# Nanobody edits against a PNKP phosphatase domain

The starting design is a 112-residue nanobody directed at a polynucleotide kinase (PNKP) phosphatase domain-containing protein. All structures and binding outcomes here are computed, not measured.

Target: MVVIFDLDGTLANIEHRRHLVTNGNHNWDKFYEECVNDTPNVPVMMIYKILQKQNDTTMAILSGRSEVVRKQTEDWLDTNFIKYDILKMRPENDYTPDEELKRKWMIEISNREMIFCVFDDRQKVVDMWRQEGLCCFQVAKVDF

Starting nanobody: EVQLVESGGGLVQAGGSLRLSCVASGISYDLYYMAWYRQPPGNERDWVATIKDDDTRYADSVKGRFTVSRDNAKNTLYLQMNSLEPEDTATYYCWDFFSAIWGQGTLVTVSS

Folding the sequences together gives this model.
């Protein structure tokens, strides 16, 4: 079976670097470079590791994060002891919306019936997963 | 309640050494998955080192100079810092994976 995880806002906490690209700031280079300093989102990470231990399970990470930081992303995954079978990242200069990009990757990586579930946080992407008839667990940092 | 308390920070000359400790209390499990982070004055928090069981990982900037270790009998995480440089000046925090809790930090100042 295939299990799909998003990265930013799902496996990785990004609040410490969000300010680099909000409130009139556009320091995208540093925003991406800071990904090595993300803490893991502990509840989501624990579920990832439980699912990974299941027999015949393929772990796929599909991220809208830019390919320009693939090495930093792979290092972060290794630093947090996250094993994966598939890592898809946004090609440089590809501005396709996340939901369209991830739908394309879903088709490339597996037969749809092999996909067990998805973990993602962005509403547009969650809506796309559910429209495809997949079970999507929406992960959110809630403001309580 | 889980609490993490860092100690061992202080003022040290460049080229010197320090050993930081992080003592955990209120836990019912072995400390097998922990990390060190640091925040230089006026800057973002940076990852330094992680230990999970016998596996260790280090940021490129400290590799070969810093060593993370633990003593489960004392519920203590250590960071041995050698060949200290002024850019190592920061408040050092320990972090526990299972509790997702930070310590209060210990300040390290490296003078040139």
């Amino acid at each position: 079976m295939v299990v799909i995880f998003d990265l930013d806002g799902t496996l990785a906490n990004i609040e410490h670097r969000r300010h680099l690209v909000t409130n009139g700031n556009h320091n995208w280079d540093k925003f991406y470079e800071e990904c090595v300093n993300d803490t893991p989102n502990v509840p989501v990470m624990m579920i990832y590791k439980i699912l990974q231990k299941q027999n015949d399970t393929t772990m796929a990470i599909l991220s809208g994060r830019s390919e320009v930081v693939r090495k930093q992303t792979e290092d972060w995954l290794d630093t947090n002891f996250i094993k994966y079978d598939i890592l898809k990242m946004r090609p440089e200069n590809d501005y396709t919306p996340d939901e369209e990009l991830k739908r394309k990757w879903m088709i490339e990586i597996s037969n749809r019936e092999m996909i067990f579930c998805v973990f993602d946080d962005r509403q547009k992407v969650v809506d796309m997963w559910r429209q495809e008839g997949l079970c999507c667990f929406q992960v959110a940092k809630v403001d309580f | 309640e889980v609490q993490l308390v860092e100690s061992g920070g202080g003022l040290v000359q460049a080229g010197g050494s320090l050993r930081l400790s992080c003592v955990a209390s209120g836990i019912s499990y072995d400390l097998y998955y922990m990390a060190w982070y640091r925040q230089p004055p006026g800057n973002e928090r940076d990852w330094v080192a992680t230990i999970k069981d016998d596996d260790t990982r280090y940021a490129d900037s400290v590799k070969g100079r810093f060593t993370v270790s633990r003593d489960n009998a004392k519920n203590t995480l250590y960071l041995q810092m050698n060949s200290l440089e002024p850019e190592d000046t920061a408040t050092y925090y320990c972090w526990d994976f299972f509790s997702a809790i930070w310590g209060q930090g210990t300040l390290v100042t490296v003078s040139s």

Numbering is sequential along each chain. The nanobody's Tyr33 (CDR1) and Thr50, Lys52, Asp55 and Arg57 (CDR2) surround target Phe81. In CDR3, Trp95, Phe97 and Phe98 cover a hydrophobic patch formed by target Pro40, Val42, Met45 and Met46. Framework residues reach target His19, Asn37, Thr39 and Thr79.

Each variant is built on and compared with the best design so far, called the working design.

## Tyr33Trp and Arg57Tyr

Introducing Tyr33Trp and Arg57Tyr produces a large decline in predicted binding. Tyr33 normally hydrogen-bonds to the backbone of target Asn80, and Arg57 forms a salt bridge with target Asp78. The replacements remove both the original hydroxyl and the charge, and the variant cannot be reliably placed.

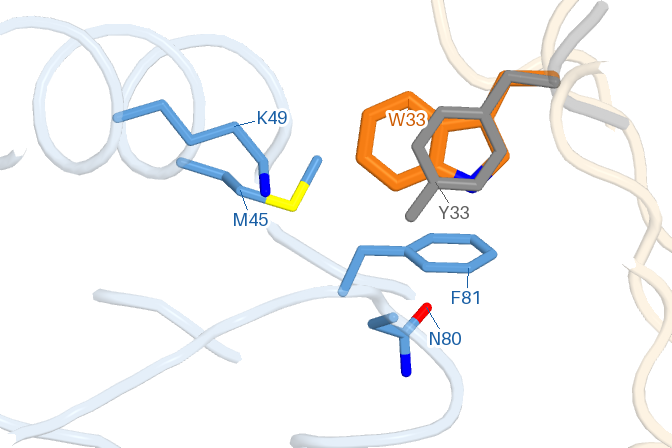
Tyr33Trp near target Asn80 and Phe81, with the old side chain gray, the new one orange and target residues blue. Dashes in these pictures mark polar contacts in a single prediction; the discussion ignores those that don't recur across predictions.

## Tyr33Phe, Arg57His and Phe98Ile

With Tyr33Phe, Arg57His and Phe98Ile, predicted affinity is much lower. No dependable pose emerges. Histidine, shorter and mostly neutral, is probably a poor substitute for arginine beside target Asp78, though the other edits may contribute.

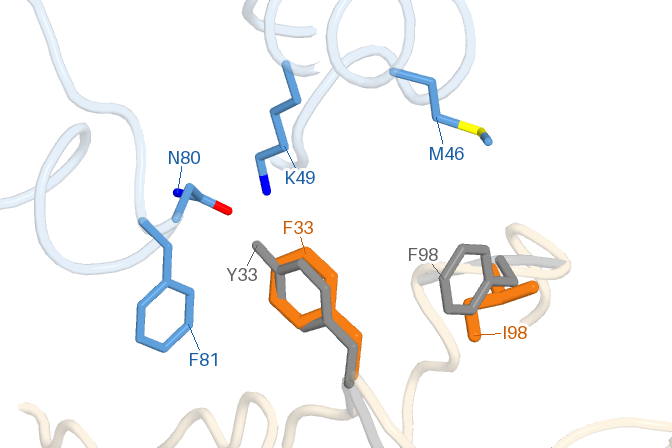
Tyr33Phe and Phe98Ile laid onto the earlier pose, near target Met46, Asn80 and Phe81.

## Tyr33Phe, Asp55Tyr and Phe98Gln

Modelled engagement by the Tyr33Phe, Asp55Tyr, Phe98Gln variant falls sharply. Its placement is uncertain even with Arg57 intact. A bulky ring replaces the aspartate beside target Phe81, and a polar amide replaces the ring against target Met46; either could be costly.

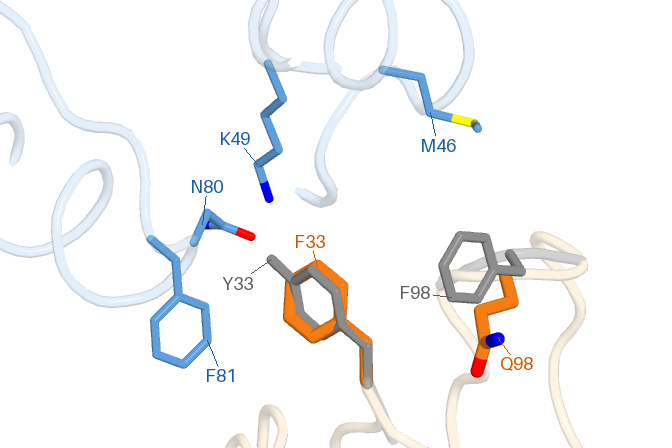
Tyr33Phe and Phe98Gln laid onto the earlier pose, near target Met46, Asn80 and Phe81.

## Trp95Ile, Phe97Met and Phe98Tyr

The Trp95Ile, Phe97Met, Phe98Tyr variant is predicted to associate more readily than the working design. Ile95 gives up the tryptophan's contacts with target Pro40 and Val42 and only grazes Thr39. Met97 keeps just target Pro40, while Tyr98 still rests against target Met46.

The nanobody's Tyr33 loses its hydrogen bond but gains target Val42 and Met45, and Arg57 loses its close packing with target Asp78. A slimmer CDR3 may let the ring at 33 onto the hydrophobic patch, although no edit is isolated. All three carry forward.

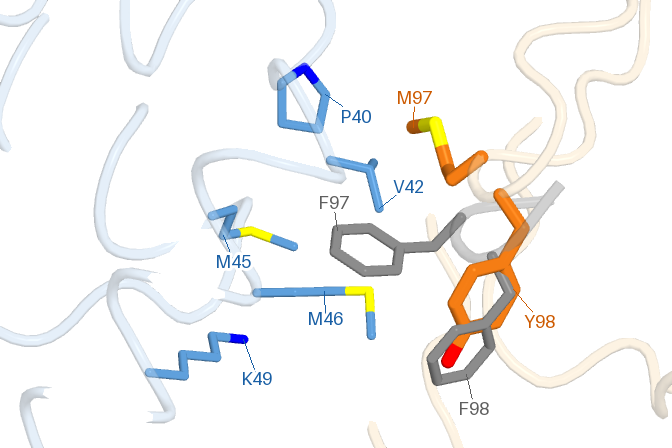
Phe97Met and Phe98Tyr beside target Pro40, Val42, Met45 and Met46.

## Asp55Tyr and Ile95Met

Adding Asp55Tyr and Ile95Met brings a steep drop in predicted binding. The complex is too uncertain to assign contacts. Tyrosine at 55 again accompanies a loss, perhaps by disturbing CDR2 beside target Phe81, but the longer side chain at 95 may also matter.

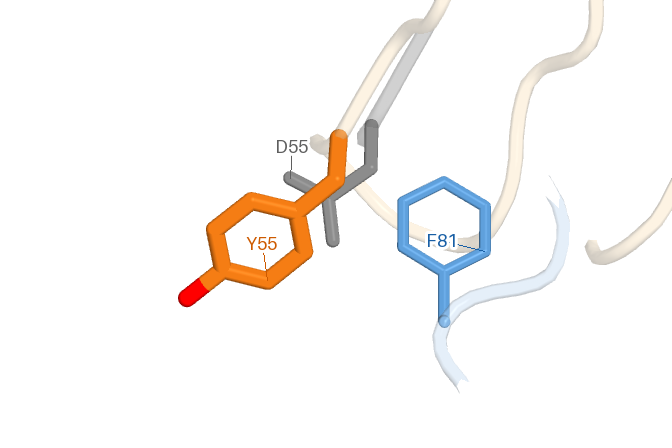
Asp55Tyr beside target Phe81.

## Asp55Gly and Tyr98Phe

For Asp55Gly with Tyr98Phe, computed affinity is far lower. No reliable arrangement is found. Glycine removes the side chain touching target Phe81 and may loosen CDR2, while position 98, beside target Met46, loses only a hydroxyl.

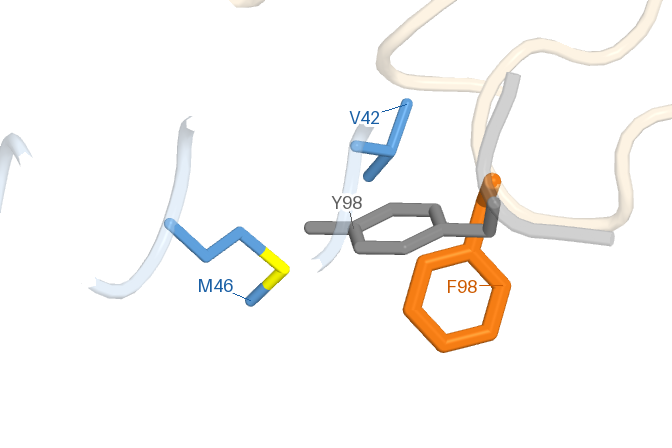
Tyr98Phe beside target Val42 and Met46.

## Thr50Val, Lys52Ser and Tyr98Trp

Predicted engagement wanes greatly with Thr50Val, Lys52Ser and Tyr98Trp. The binding mode becomes unclear. Serine removes a positive charge close to target Lys49, but also most of a side chain lying against target Phe81. Lost packing could outweigh that relief, or the other edits could be responsible.

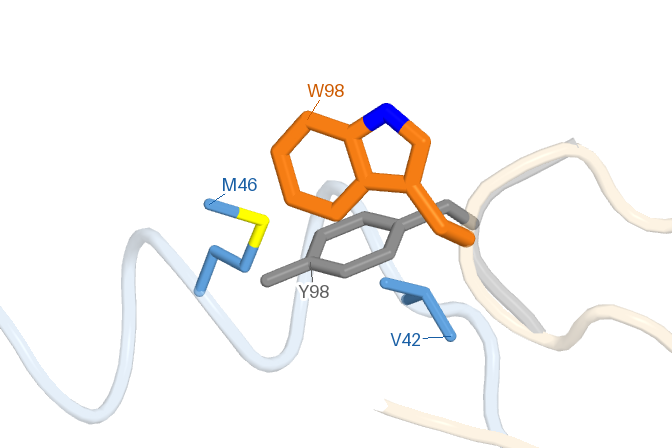
Tyr98Trp laid onto the earlier pose, near target Val42 and Met46.

## Tyr33Phe and Met97Phe

The Tyr33Phe, Met97Phe variant associates more readily in the prediction. Phe33 keeps target Val42 and Met45 and adds Pro40 and Phe81. Phe97 covers target Thr39 as well as Pro40, and framework Tyr37 moves from target Thr39 to Asn37.

Tyr33 had already lost its hydrogen bond, so shedding the hydroxyl plausibly suits these nonpolar surroundings. The earlier Tyr33Phe variants had other accompanying edits and still carried Trp95. Both edits carry forward, sharing the credit.

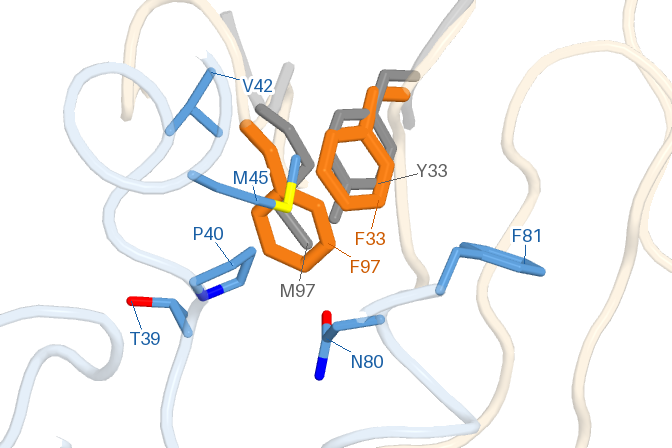
Tyr33Phe and Met97Phe among target Thr39, Pro40, Val42, Met45 and Phe81.

## Thr50Ile, Arg57Ile and Tyr98Lys

Introducing Thr50Ile, Arg57Ile and Tyr98Lys causes a large decline in modelled binding. The nanobody has no well-defined position. Isoleucine cannot preserve the salt bridge to target Asp78, and lysine puts a charge where Tyr98 now meets hydrophobic target Val42.

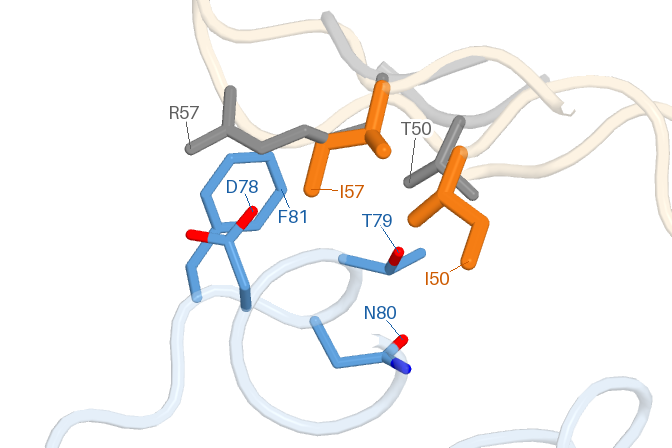
Arg57Ile and Thr50Ile laid onto the earlier pose, near target Asp78, Thr79 and Phe81.

## Lys52Leu and Phe97Met

With Lys52Leu and Phe97Met, expected affinity is much lower. The pose is unresolved. Met97 was compatible with an earlier working design, which casts suspicion on Leu52 beside target Phe81, although Phe33 may depend on a ring at 97.

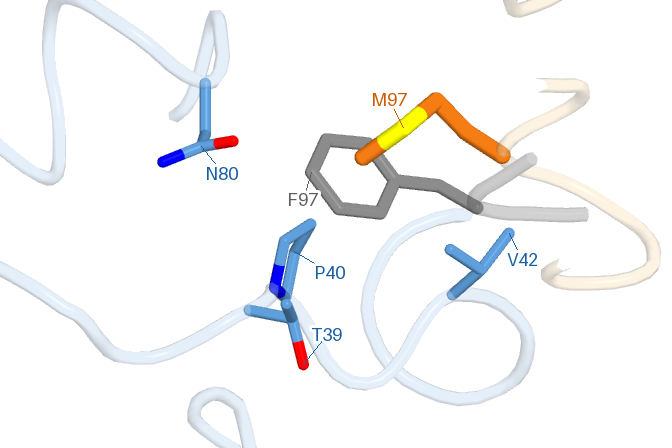
Phe97Met beside target Thr39, Pro40 and Val42.

## Thr50Arg and Tyr98Gly

Computed engagement by the Thr50Arg, Tyr98Gly variant weakens severely. No trustworthy complex results. Thr50 only brushes target Thr79 and Phe81, but a long, charged arginine may not fit there, and glycine removes the ring against target Val42.

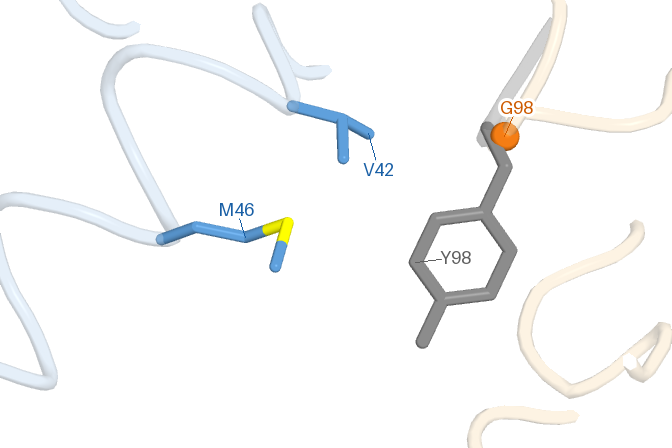
Tyr98Gly laid onto the earlier pose, near target Val42 and Met46.

## Ser28Asp, Lys52Tyr and Ile95Trp

The Ser28Asp, Lys52Tyr, Ile95Trp variant is predicted to associate far less readily. Its orientation is uncertain. Ser28, in CDR1, has no steady target contact to lose, so the likelier causes are the new ring beside target Phe81 or the restored tryptophan, which might crowd Phe33.

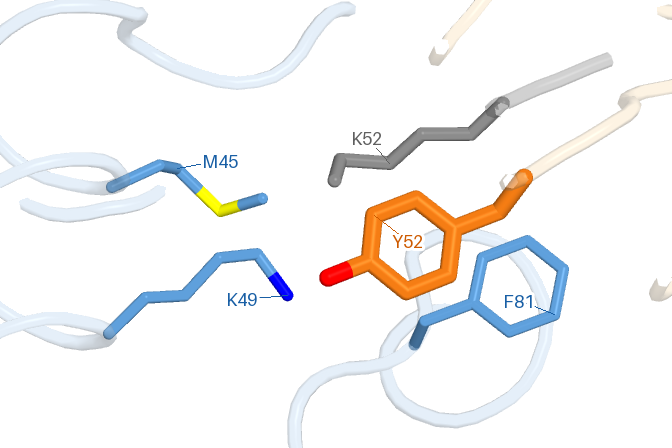
Lys52Tyr beside target Met45, Lys49 and Phe81.

## Lys52Met and Ile95Leu

Adding Lys52Met and Ile95Leu gives a large fall in predicted binding. No credible pose remains. Both edits roughly preserve size, methionine removes the like charge near target Lys49, and Ile95 only skims target Thr39, so the contacts do not explain this result.

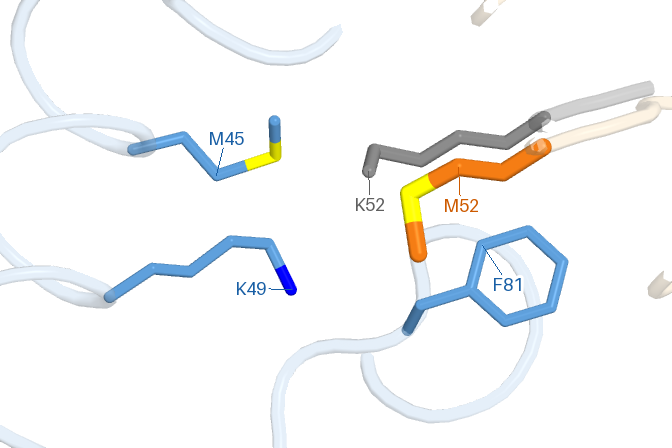
Lys52Met beside target Met45, Lys49 and Phe81.

## Asp55Asn and Arg57Tyr

For Asp55Asn with Arg57Tyr, modelled affinity is far lower. Placement is again unreliable. Both CDR2 residues beside target Phe81 lose their charge, and the missing salt bridge to target Asp78 is a plausible cause shared with the earlier Arg57 replacements.

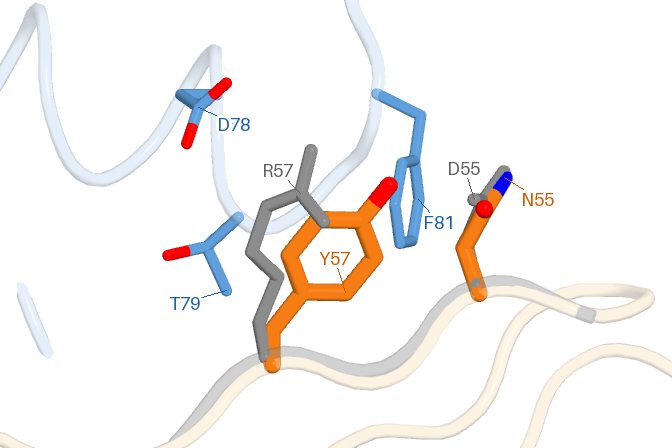
Arg57Tyr and Asp55Asn laid onto the earlier pose, near target Asp78, Thr79 and Phe81.

## Asp55Pro and Tyr98Leu

Predicted engagement drops steeply with Asp55Pro and Tyr98Leu. A pose persists, but Pro55 makes only glancing contact with target Phe81, as does Leu98 with target Val42. The nanobody's Asp53 now meets Phe81 while Phe33 loses it, suggesting a poorer hydrophobic fit around that target ring.

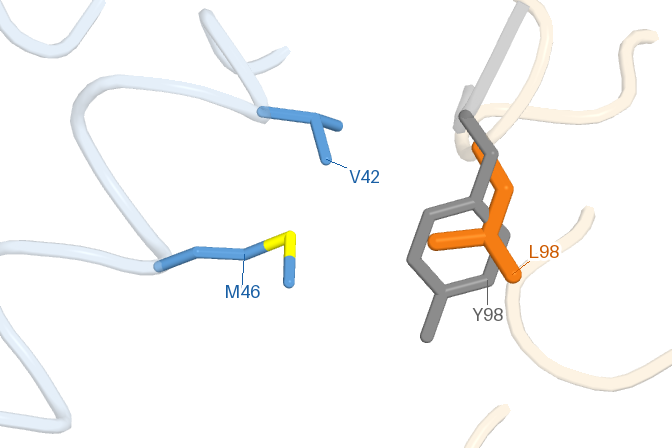
Tyr98Leu beside target Val42 and Met46.

## Thr50Asp and Phe97Arg

The Thr50Asp, Phe97Arg variant associates much less readily in the model. Its contacts cannot be established. The edits put charges near target Phe81 and Pro40, where largely nonpolar surfaces would probably offer little compensation for lost hydration.

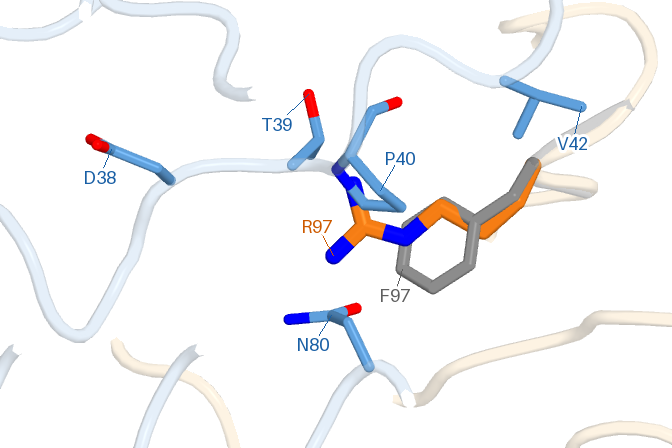
Phe97Arg laid onto the earlier pose, near target Asp38, Thr39, Pro40 and Val42.

## Phe33Tyr, Lys52Val and Phe97His

Introducing Phe33Tyr, Lys52Val and Phe97His leads to a large decline in predicted binding. The pose shifts. Tyr33 hydrogen-bonds to target Asn80 but lacks Phe33's contacts with Val42 and Phe81. Val52 lies against target Lys49 and Phe81, while His97 leaves target Thr39 and Pro40 and just brushes Val42.

The nanobody's Tyr32 gains target Met45 and Met46, and Asp53 forms a salt bridge with target Lys53. These gains apparently fail to offset the losses, which include the contacts of framework Tyr37 and Asp46 with target Asn37.

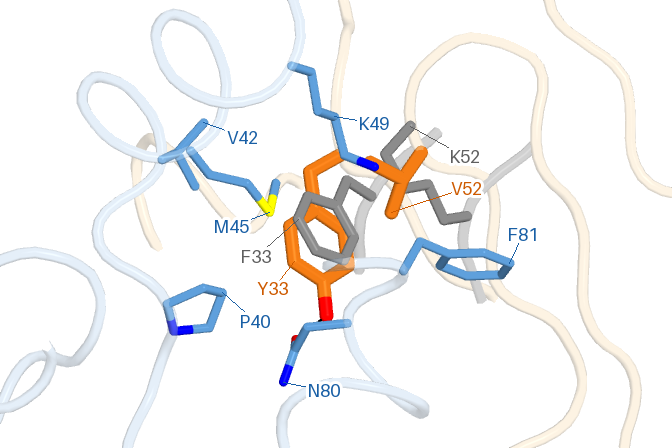
Phe33Tyr and Lys52Val near target Pro40, Met45, Lys49, Asn80 and Phe81.

## The final design

The best design is the Tyr33Phe, Met97Phe variant, which differs from the start by Tyr33Phe, Trp95Ile and Phe98Tyr. Its predicted binding is far better than the start's, and its interface is modelled with moderate confidence.

Final nanobody: EVQLVESGGGLVQAGGSLRLSCVASGISYDLYFMAWYRQPPGNERDWVATIKDDDTRYADSVKGRFTVSRDNAKNTLYLQMNSLEPEDTATYYCIDFYSAIWGQGTLVTVSS

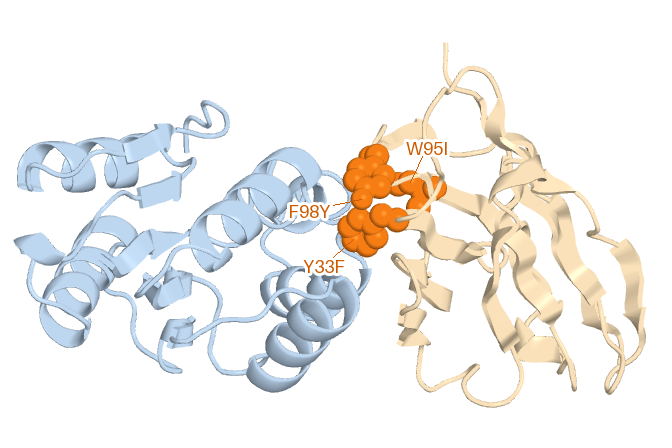
The final complex, with the target pale blue, the nanobody pale orange and side chains that differ from the start as orange spheres.

## What the target wants

The predictions favor nonpolar rings on the target's hydrophobic patch: Phe33 against Pro40, Val42, Met45 and Phe81, Phe97 against Thr39 and Pro40, and Tyr98 against Val42. A compact Ile95 may leave them room.

In CDR2, they favor keeping Arg57 paired with target Asp78, and Lys52 and Asp55 against target Phe81, with Thr50 nearby. In the framework, Asp46 and the Trp47 backbone hydrogen-bond to target Asn37, while Trp102 contacts target Thr39.

They disfavor charges at 97 or 98, longer side chains at 95, and all the CDR2 replacements tried, even those removing Lys52's apparent repulsion with target Lys49. Because every variant combines edits, these preferences rest on combinations rather than on single substitutions.